# A nanobody against a Bacteroidales thioesterase-like protein, mutation by mutation

The starting design is a 117-residue nanobody (VHH) that sits against strands, loops and a helix of a fluoroacetyl-CoA-specific thioesterase-like domain-containing protein from Bacteroidales. All structures and outcomes here are computed predictions rather than measurements, and real binding may differ.

Target sequence: MEELKIGMKNRSEMTVTDETTAIRYDSGALPVFSTPAMLALMEGASWHLVKNVSGQDTVGTLVNIEHLRACKVGTKVWAEAELTAIEGRKLSFNVTACDDKGVIGKGYHERFIVDPERFMGKL

Starting nanobody: EVQLVESGGGLVQPGRSLTLSCAASGFDFRKFEMGWYRQAPGKQRELVAAIDDDFIPYADSVKGRFTISRDNAKNSIYLQMNSLRPEDTALYYCAAVQVVGEYRLYWGQGTQVTVSS

The predicted pose of the binder on its target:
Amino acid sequence: MEELKIGMKNRSEMTVTDETTAIRYDSGALPVFSTPAMLALMEGASWHLVKNVSGQDTVGTLVNIEHLRACKVGTKVWAEAELTAIEGRKLSFNVTACDDKGVIGKGYHERFIVDPERFMGKL
Amino acid sequence: EVQLVESGGGLVQPGRSLTLSCAASGFDFRKFEMGWYRQAPGKQRELVAAIDDDFIPYADSVKGRFTISRDNAKNSIYLQMNSLRPEDTALYYCAAVQVVGEYRLYWGQGTQVTVSS
Repeated sequence: MEELKIGMKNRSEMTVTDETTAIRYDSGALPVFSTPAMLALMEGASWHLVKNVSGQDTVGTLVNIEHLRACKVGTKVWAEAELTAIEGRKLSFNVTACDDKGVIGKGYHERFIVDPERFMGKL
Repeated sequence: EVQLVESGGGLVQPGRSLTLSCAASGFDFRKFEMGWYRQAPGKQRELVAAIDDDFIPYADSVKGRFTISRDNAKNSIYLQMNSLRPEDTALYYCAAVQVVGEYRLYWGQGTQVTVSS
């Protein structure tokens, strides 16, 4: 396990399916890649970055994203997270989602490092 | 108004000891994890030690030399630093963290520790 450093990146990939559309998520009436699913992909890239490098667990605490372009079922998409700030337990990320034609979403995400057992035990 | 006020920093020779103190006010002290972080020039801020009930993690580089303690009656934490080394030179920050119910992170202004011959 390594120390987290600003500038580290991680990428997560998926293909849009009927399970990840706005209809399925009840986030819209059209069979397009849902905003919640795009966010989940972005969060996935972020939390796996931290887990893979340092072994630490995190919880998401802020999202501020734009969904810039729609994708059909069958589109291959990916998200990249870049660690841009470390403030003790608080981590800041730039997140970008893309398909083969370019950027489909982008924004900012914050997570807090937690001890899973202690965090769950205080709920 | 939340305040974290560090004290006890200074210039010391290698092998000597210092005690840092942090006095907290403006929040429910016993609900927060308290900790010491440090930042050397050109480096990222790193955890030194934290304390929340019986959870007391230390950075590997300070284990056996540094001891964090907490006095809830005085709303204070302390860092006893023994066998100081030049690589311990840094600005030391007190931090207060809550991640259940509310996401809160507070920092002090820092106290400088310089270890030099």

Numbering runs sequentially along each chain, without an antibody scheme. The nanobody's Glu33, in CDR1, forms a salt bridge with target Arg89. In CDR2, Asp52 pairs with target Arg118 and Lys122, while Phe55 leans on Arg118. CDR3 lays mostly nonpolar side chains across a target surface that includes Val59, Thr61, Phe112 and Phe119. From the framework, Tyr37 and Trp107 meet target Gly88, and Gln44 hydrogen-bonds to the backbone of target Leu4 and Ile6.

Each candidate adds nanobody mutations to the baseline, the best design so far, and is compared with it.

## Glutamate 33 to aspartate, aspartate 52 to histidine, arginine 104 to aspartate, leucine 105 to asparagine

This candidate is predicted to bind worse than the starting design, and it has no reliable pose. Shortening Glu33 and removing the charge of Asp52 may weaken the salt bridges to target Arg89, Arg118 and Lys122, though the four mutations cannot be judged separately.

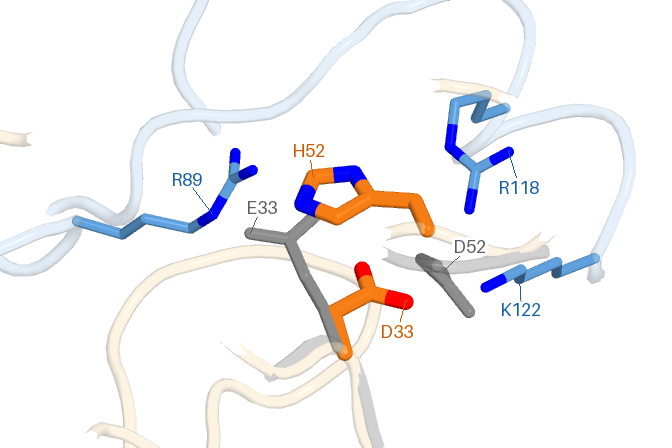
Aspartate 52 to histidine and glutamate 33 to aspartate, overlaid on the baseline pose near target Arg89, Arg118 and Lys122, with old side chains gray, new ones orange and target residues blue. These views use one predicted model apiece and draw its polar contacts as dashes; only those that persist from model to model count as bonds in the text.

## Valine 100 to serine, tyrosine 103 to phenylalanine

The pair outperforms in silico and becomes the baseline. The small Ser100 keeps target Lys122 but gives up Phe119 and Leu123. Phe103 retains target Val59 and Thr61 and adds Phe112 and Phe119. Without its hydroxyl, the ring plausibly settles more easily among these aromatic neighbors.

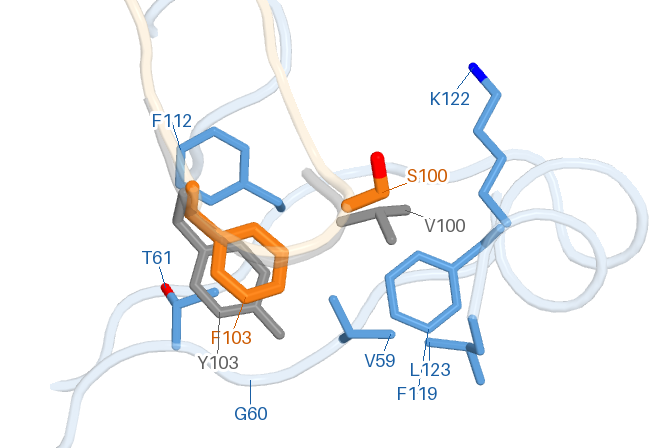
Tyrosine 103 to phenylalanine and valine 100 to serine, with target Val59, Thr61, Phe112, Phe119 and Lys122.

## Glutamate 33, aspartate 52 and phenylalanine 55 to tryptophan, arginine 104 to methionine

The result is far inferior by the score and cannot be placed with confidence. Both acids that paired with target Arg89, Arg118 and Lys122 are gone, and three bulky rings probably crowd this charged patch.

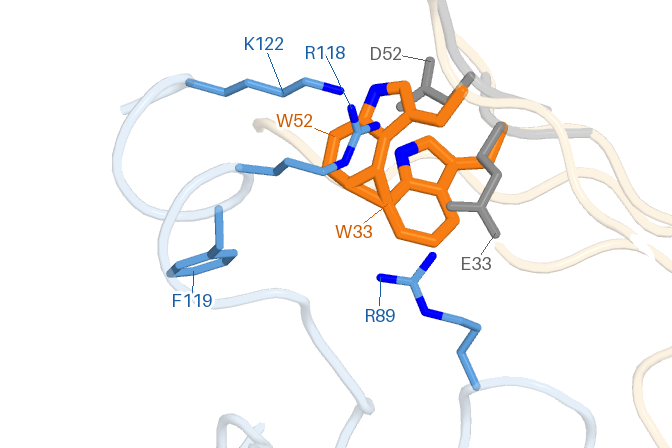
Aspartate 52 and glutamate 33 to tryptophan, overlaid on the baseline pose near target Arg89, Arg118 and Lys122.

## Phenylalanine 55 to tyrosine, leucine 105 to aspartate

This candidate is expected to be a much weaker binder. In the baseline, Phe55 touches target Arg118, and Leu105 rests against target Glu87, Lys90 and Phe112. Aspartate might sacrifice nonpolar contact, but no dependable pose is available to show the cause.

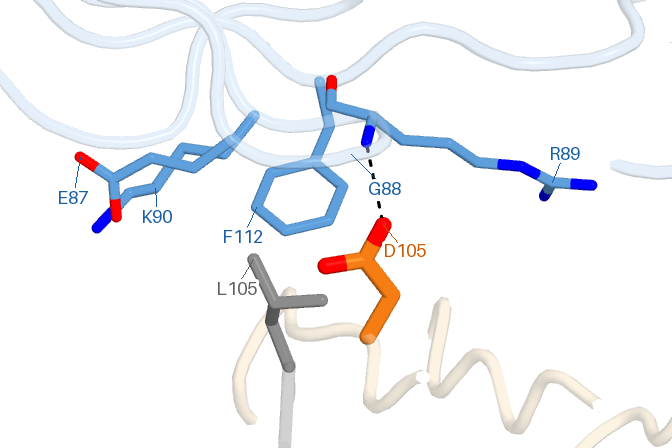
Leucine 105 to aspartate, beside target Glu87, Lys90 and Phe112.

## Glutamate 33 to aspartate, serine 100 to tryptophan

These mutations underperform in silico, leaving the pose uncertain. The shorter acid may struggle to reach target Arg89, or tryptophan may be too large where serine touches target Lys122.

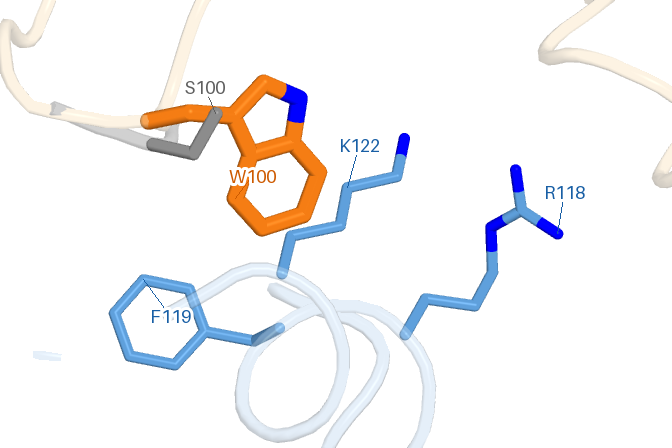
Serine 100 to tryptophan, near target Arg118, Phe119 and Lys122.

## Glutamate 33 to alanine, aspartate 52 to lysine, valine 97 to leucine, phenylalanine 103 to tyrosine

Predicted binding is far worse, and no convincing arrangement emerges. Alanine cannot form a salt bridge with target Arg89, and lysine would bring a positive charge toward target Arg118 and Lys122. Position 103 also regains its hydroxyl, so several causes are possible.

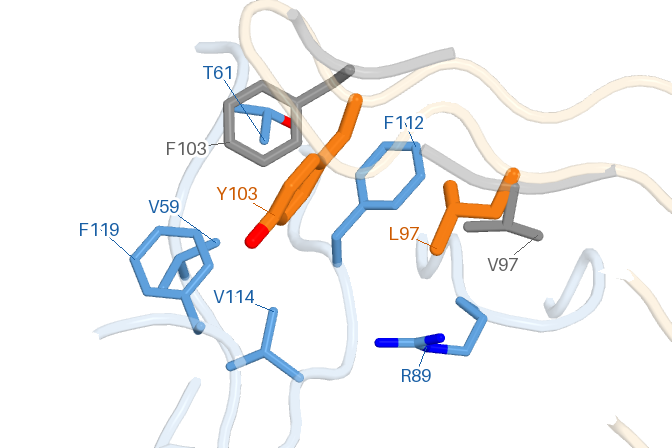
Phenylalanine 103 to tyrosine and valine 97 to leucine, overlaid on the baseline pose near target Val59, Thr61, Arg89 and Phe112.

## Valine 97 to phenylalanine, valine 99 to isoleucine

This candidate is superior by the score, and both mutations carry forward. Phe97 keeps target Arg89 and reaches Phe112, while Ile99 trades target Phe112 and Val114 for Phe119. Larger nonpolar side chains may fill the interface well enough to offset the loss of the nanobody's Gln44 hydrogen bonds.

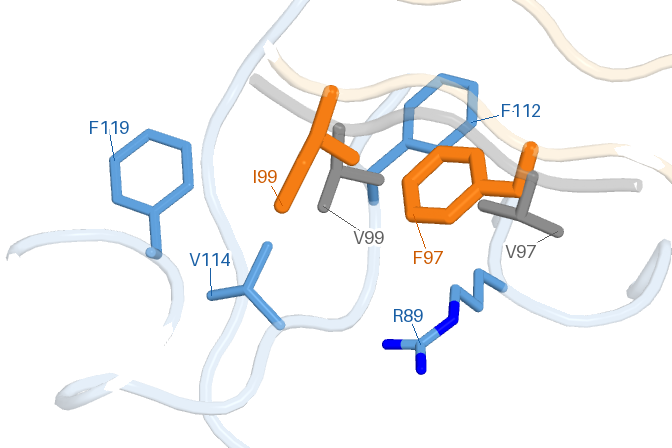
Valine 99 to isoleucine and valine 97 to phenylalanine, with target Arg89, Phe112, Val114 and Phe119.

## Aspartate 52 to glutamate, isoleucine 99 to methionine, arginine 104 to lysine, leucine 105 to aspartate

The combination is predicted to bind better and becomes the baseline. Glu52 preserves the salt bridges to target Arg118 and Lys122, flexible Met99 moves from target Phe119 to Arg89 and Phe112, and Lys104 only grazes the target. Asp105 gains a salt bridge with target Lys90, although it sits near the like-charged Glu87. Elsewhere in the nanobody, Gln44 recovers its hydrogen bonds and Phe97 leaves target Phe112.

Asp105 also appears in an earlier losing pair, so its value probably depends on the accompanying residues.

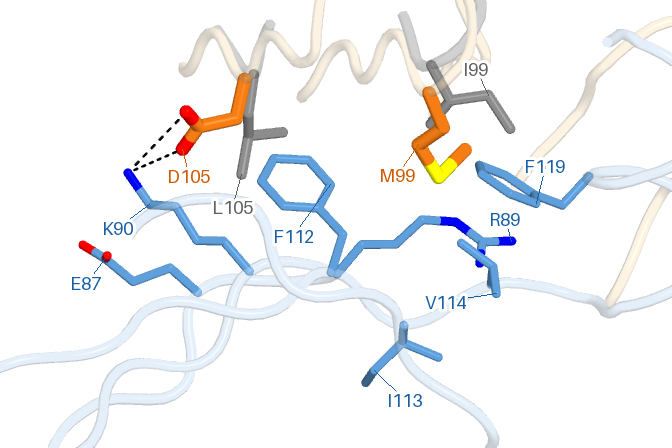
Isoleucine 99 to methionine and leucine 105 to aspartate, with target Glu87, Arg89, Lys90 and Phe112.

## Phenylalanine 55 to glutamate, phenylalanine 97 to aspartate

This pair underperforms badly in silico, with no trustworthy pose. Acids might seem natural partners for target Arg118 and Arg89, but the rings they replace lie against those arginines. That broad contact is probably hard for a carboxylate to replace.

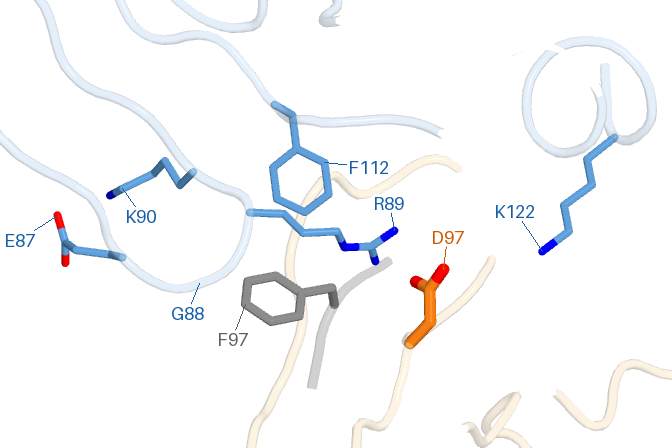
Phenylalanine 97 to aspartate, near target Glu87, Gly88 and Arg89.

## Phenylalanine 55 to leucine, serine 100 to arginine, aspartate 105 to leucine

A much weaker binder is expected, and its placement is unresolved. The mutations remove the ring beside target Arg118, put a positive charge near target Lys122 and forfeit the salt bridge to target Lys90. Any of these could contribute.

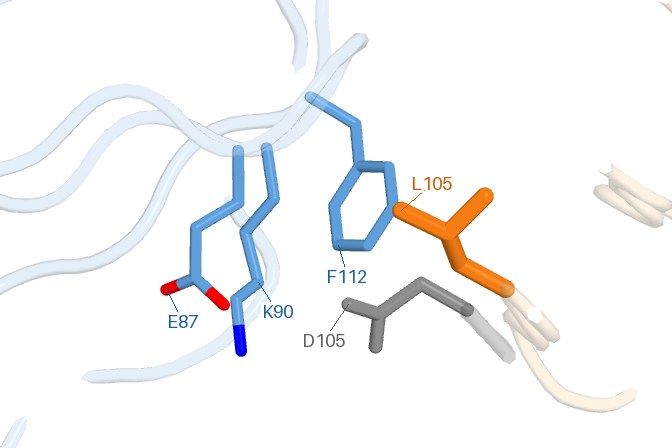
Aspartate 105 to leucine, beside target Glu87, Lys90 and Phe112.

## Phenylalanine 97, methionine 99 and aspartate 105 to tyrosine

This candidate is far inferior by the score. Tyr99 spreads over target Arg89, Val114, Arg118 and Phe119, and Tyr99 and Tyr105 hydrogen-bond to the target backbone at Asp115 and Arg89, respectively. However, Tyr97 loses target Gly88, the salt bridge to target Lys90 disappears, and the nanobody's Gln44 loses its hydrogen bonds. The new contacts apparently do not repay those displaced.

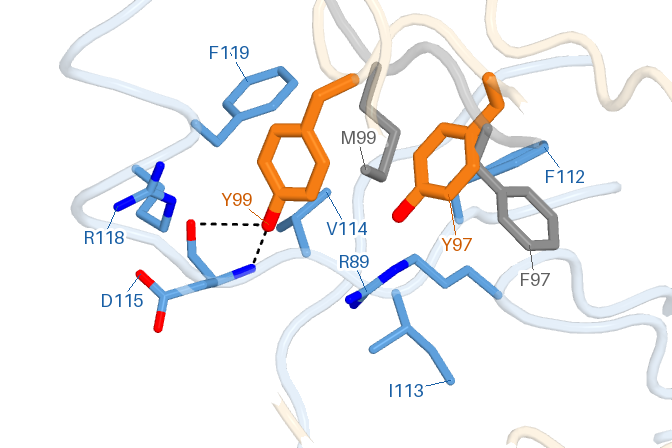
Methionine 99 and phenylalanine 97 to tyrosine, with target Arg89, Val114, Asp115, Arg118 and Phe119.

## Aspartate 53 to glycine, phenylalanine 55 to tyrosine, aspartate 105 to glutamate

The trio is predicted to bind far worse. Tyr55 still meets target Arg118, and Glu105 still pairs with target Lys90 while adding Phe112. Gly53 gives up a marginal contact with Arg118, and nanobody Gln44 loses its bond to target Ile6. Glycine may loosen CDR2, but these modest shifts do not explain so large a drop.

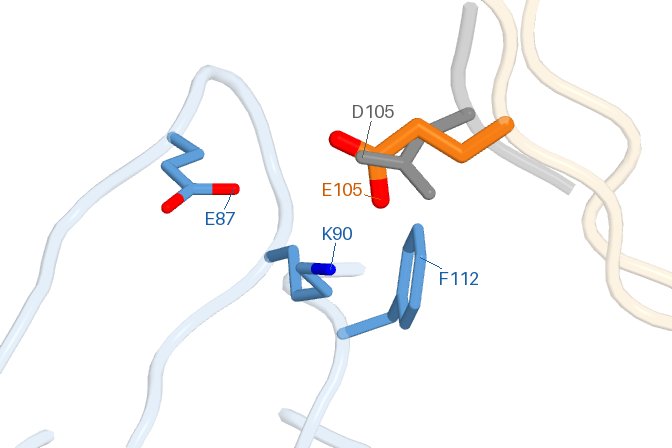
Aspartate 105 to glutamate, beside target Glu87, Lys90 and Phe112.

## Phenylalanine 103 to leucine, aspartate 105 to glutamate

This candidate strongly underperforms in silico and finds no reliable pose. Leucine probably cannot span target Val59, Thr61, Phe112 and Phe119 as the ring does. The longer acid at 105, shared with the previous candidate, may also be unfavorable.

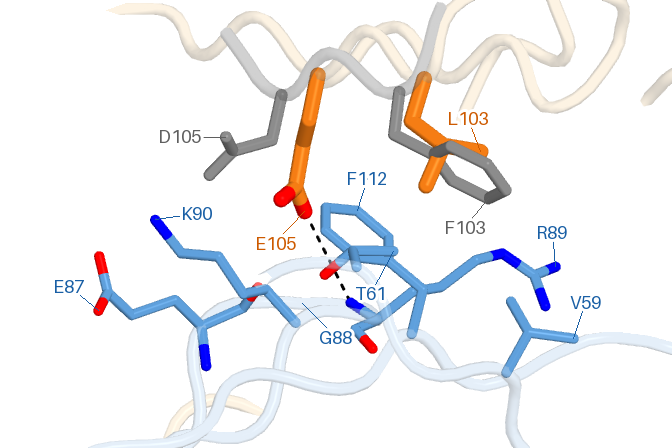
Phenylalanine 103 to leucine and aspartate 105 to glutamate, with target Val59, Thr61, Lys90 and Phe112.

## Phenylalanine 55 to tyrosine, proline 57 to glutamate, glycine 101 to aspartate

This design is expected to be a stronger binder and becomes the baseline. Glu57 forms a salt bridge with target Arg89 where proline has no steady contact, and nanobody Glu33 gains another with target Arg118. Tyr55 stays against Arg118, while position 101 still makes no lasting contact. The wider charge network is a likely explanation, though no mutation is tested alone.

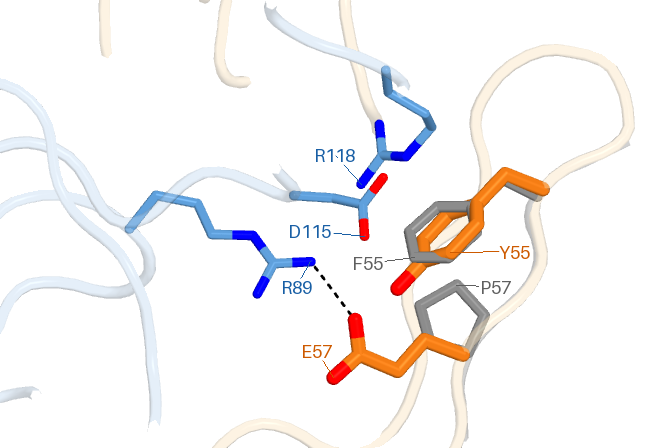
Phenylalanine 55 to tyrosine and proline 57 to glutamate, with target Arg89, Asp115 and Arg118.

## Phenylalanine 103 to histidine, lysine 104 to glutamine

By the score, this pair is far inferior. His103 keeps only target Thr61, losing Val59, Phe112 and Phe119, while Gln104 gives up just a glancing contact. A smaller, more polar ring seems poorly suited to this largely hydrophobic patch.

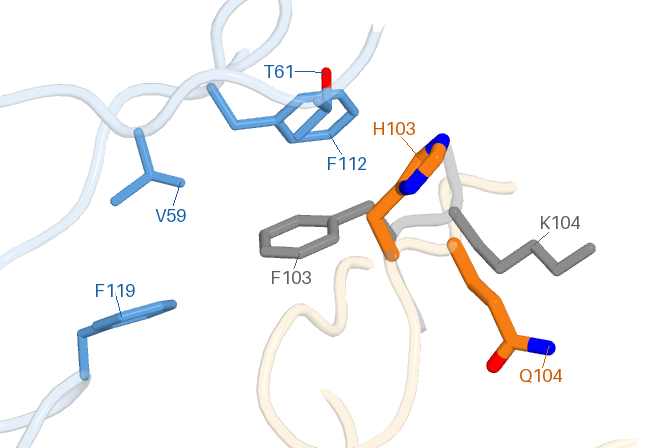
Phenylalanine 103 to histidine and lysine 104 to glutamine, with target Val59, Thr61, Phe112 and Phe119.

## Tyrosine 55 and phenylalanine 103 to leucine

The candidate is predicted to bind much worse, and its pose is uncertain. Leucine is hydrophobic but lacks a flat face, which may matter against both target Arg118 and the target's Phe112 and Phe119.

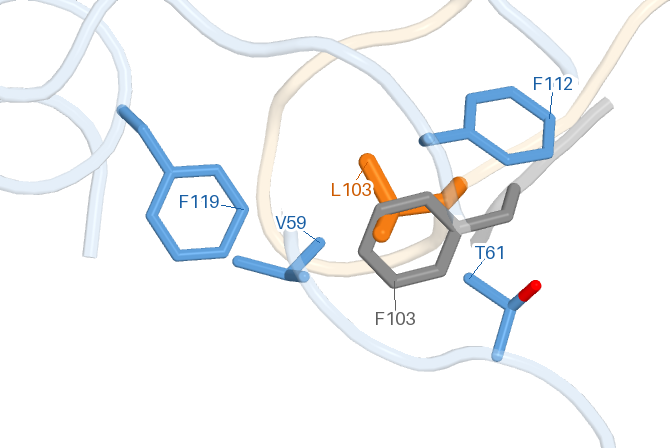
Phenylalanine 103 to leucine, near target Val59, Thr61, Phe112 and Phe119.

## Glutamate 57 to aspartate, phenylalanine 103 to arginine

These mutations underperform by a wide margin in silico, without a credible placement. Arginine would put a charge into the hydrophobic patch around target Phe112, and the shorter Asp57 may fall short of target Arg89.

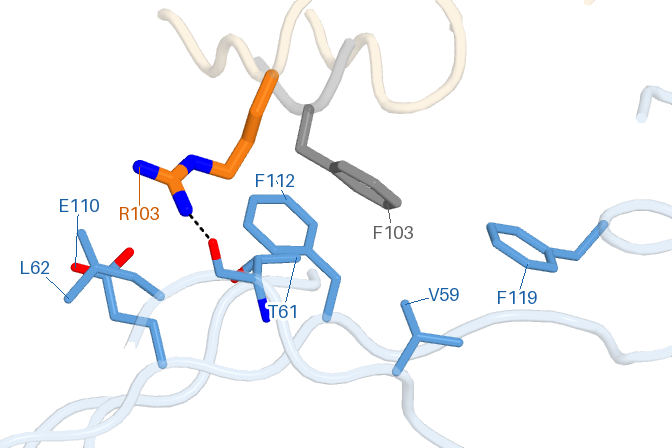
Phenylalanine 103 to arginine, near target Val59, Thr61, Glu110, Phe112 and Phe119.

## Alanine 50 to valine, phenylalanine 103 to leucine

This candidate is expected to be a far weaker binder. Val50, like alanine, only brushes target Arg89. Leu103 holds target Val59 and Thr61 but loses Phe112 and Phe119, and nanobody Met99 also leaves Phe112. The nanobody's Phe97 and Asp105 pick up contact with Phe112, apparently without compensating.

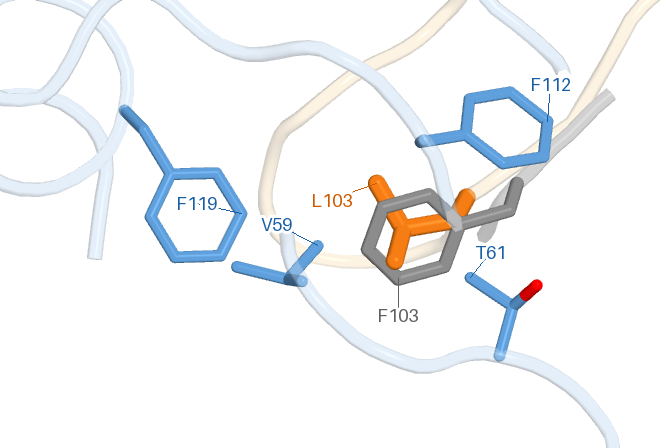
Phenylalanine 103 to leucine, with target Val59, Thr61, Phe112 and Phe119.

## The resulting design and what the target wants

The best design is the baseline established by adding Tyr55, Glu57 and Asp101. It also carries Glu52, Phe97, Met99, Ser100, Phe103, Lys104 and Asp105. It is predicted to bind far better than the start, with moderate confidence in the modelled interface.

Final nanobody: EVQLVESGGGLVQPGRSLTLSCAASGFDFRKFEMGWYRQAPGKQRELVAAIEDDYIEYADSVKGRFTISRDNAKNSIYLQMNSLRPEDTALYYCAAFQMSDEFKDYWGQGTQVTVSS

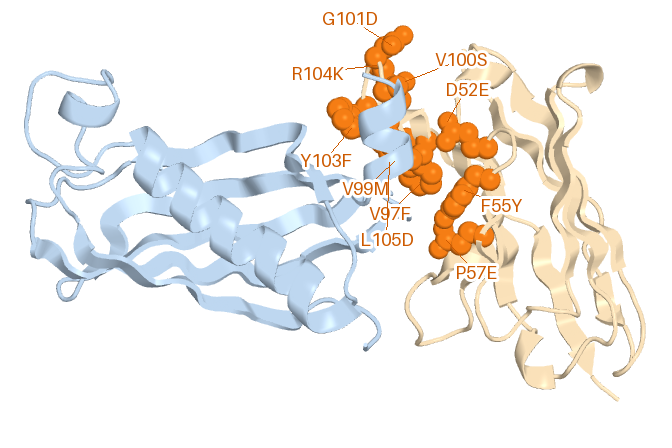
The whole final complex, with the target pale blue, the nanobody pale orange and side chains that differ from the start as orange spheres.

The predictions favor acids facing the target's basic residues: Glu33 and Glu57 at target Arg89, Glu33 and Glu52 at target Arg118, Glu52 at target Lys122, and Asp105 at target Lys90. They also favor phenylalanine at nanobody position 103, spanning target Val59, Thr61, Phe112 and Phe119. Every candidate replacing it fares far worse, though always alongside other mutations.

Around these, the preferred nanobody has aromatic rings at 55 and 97 against the target's arginines, a flexible nonpolar residue at 99 and a small one at 100, with framework Tyr37, Gln44 and Trp107 holding the target's loops. The predictions argue against shortening the acid at 33, removing the charges at 33 and 52, trading the rings for acids or leucine, and adding several bulky aromatics at the expense of salt bridges.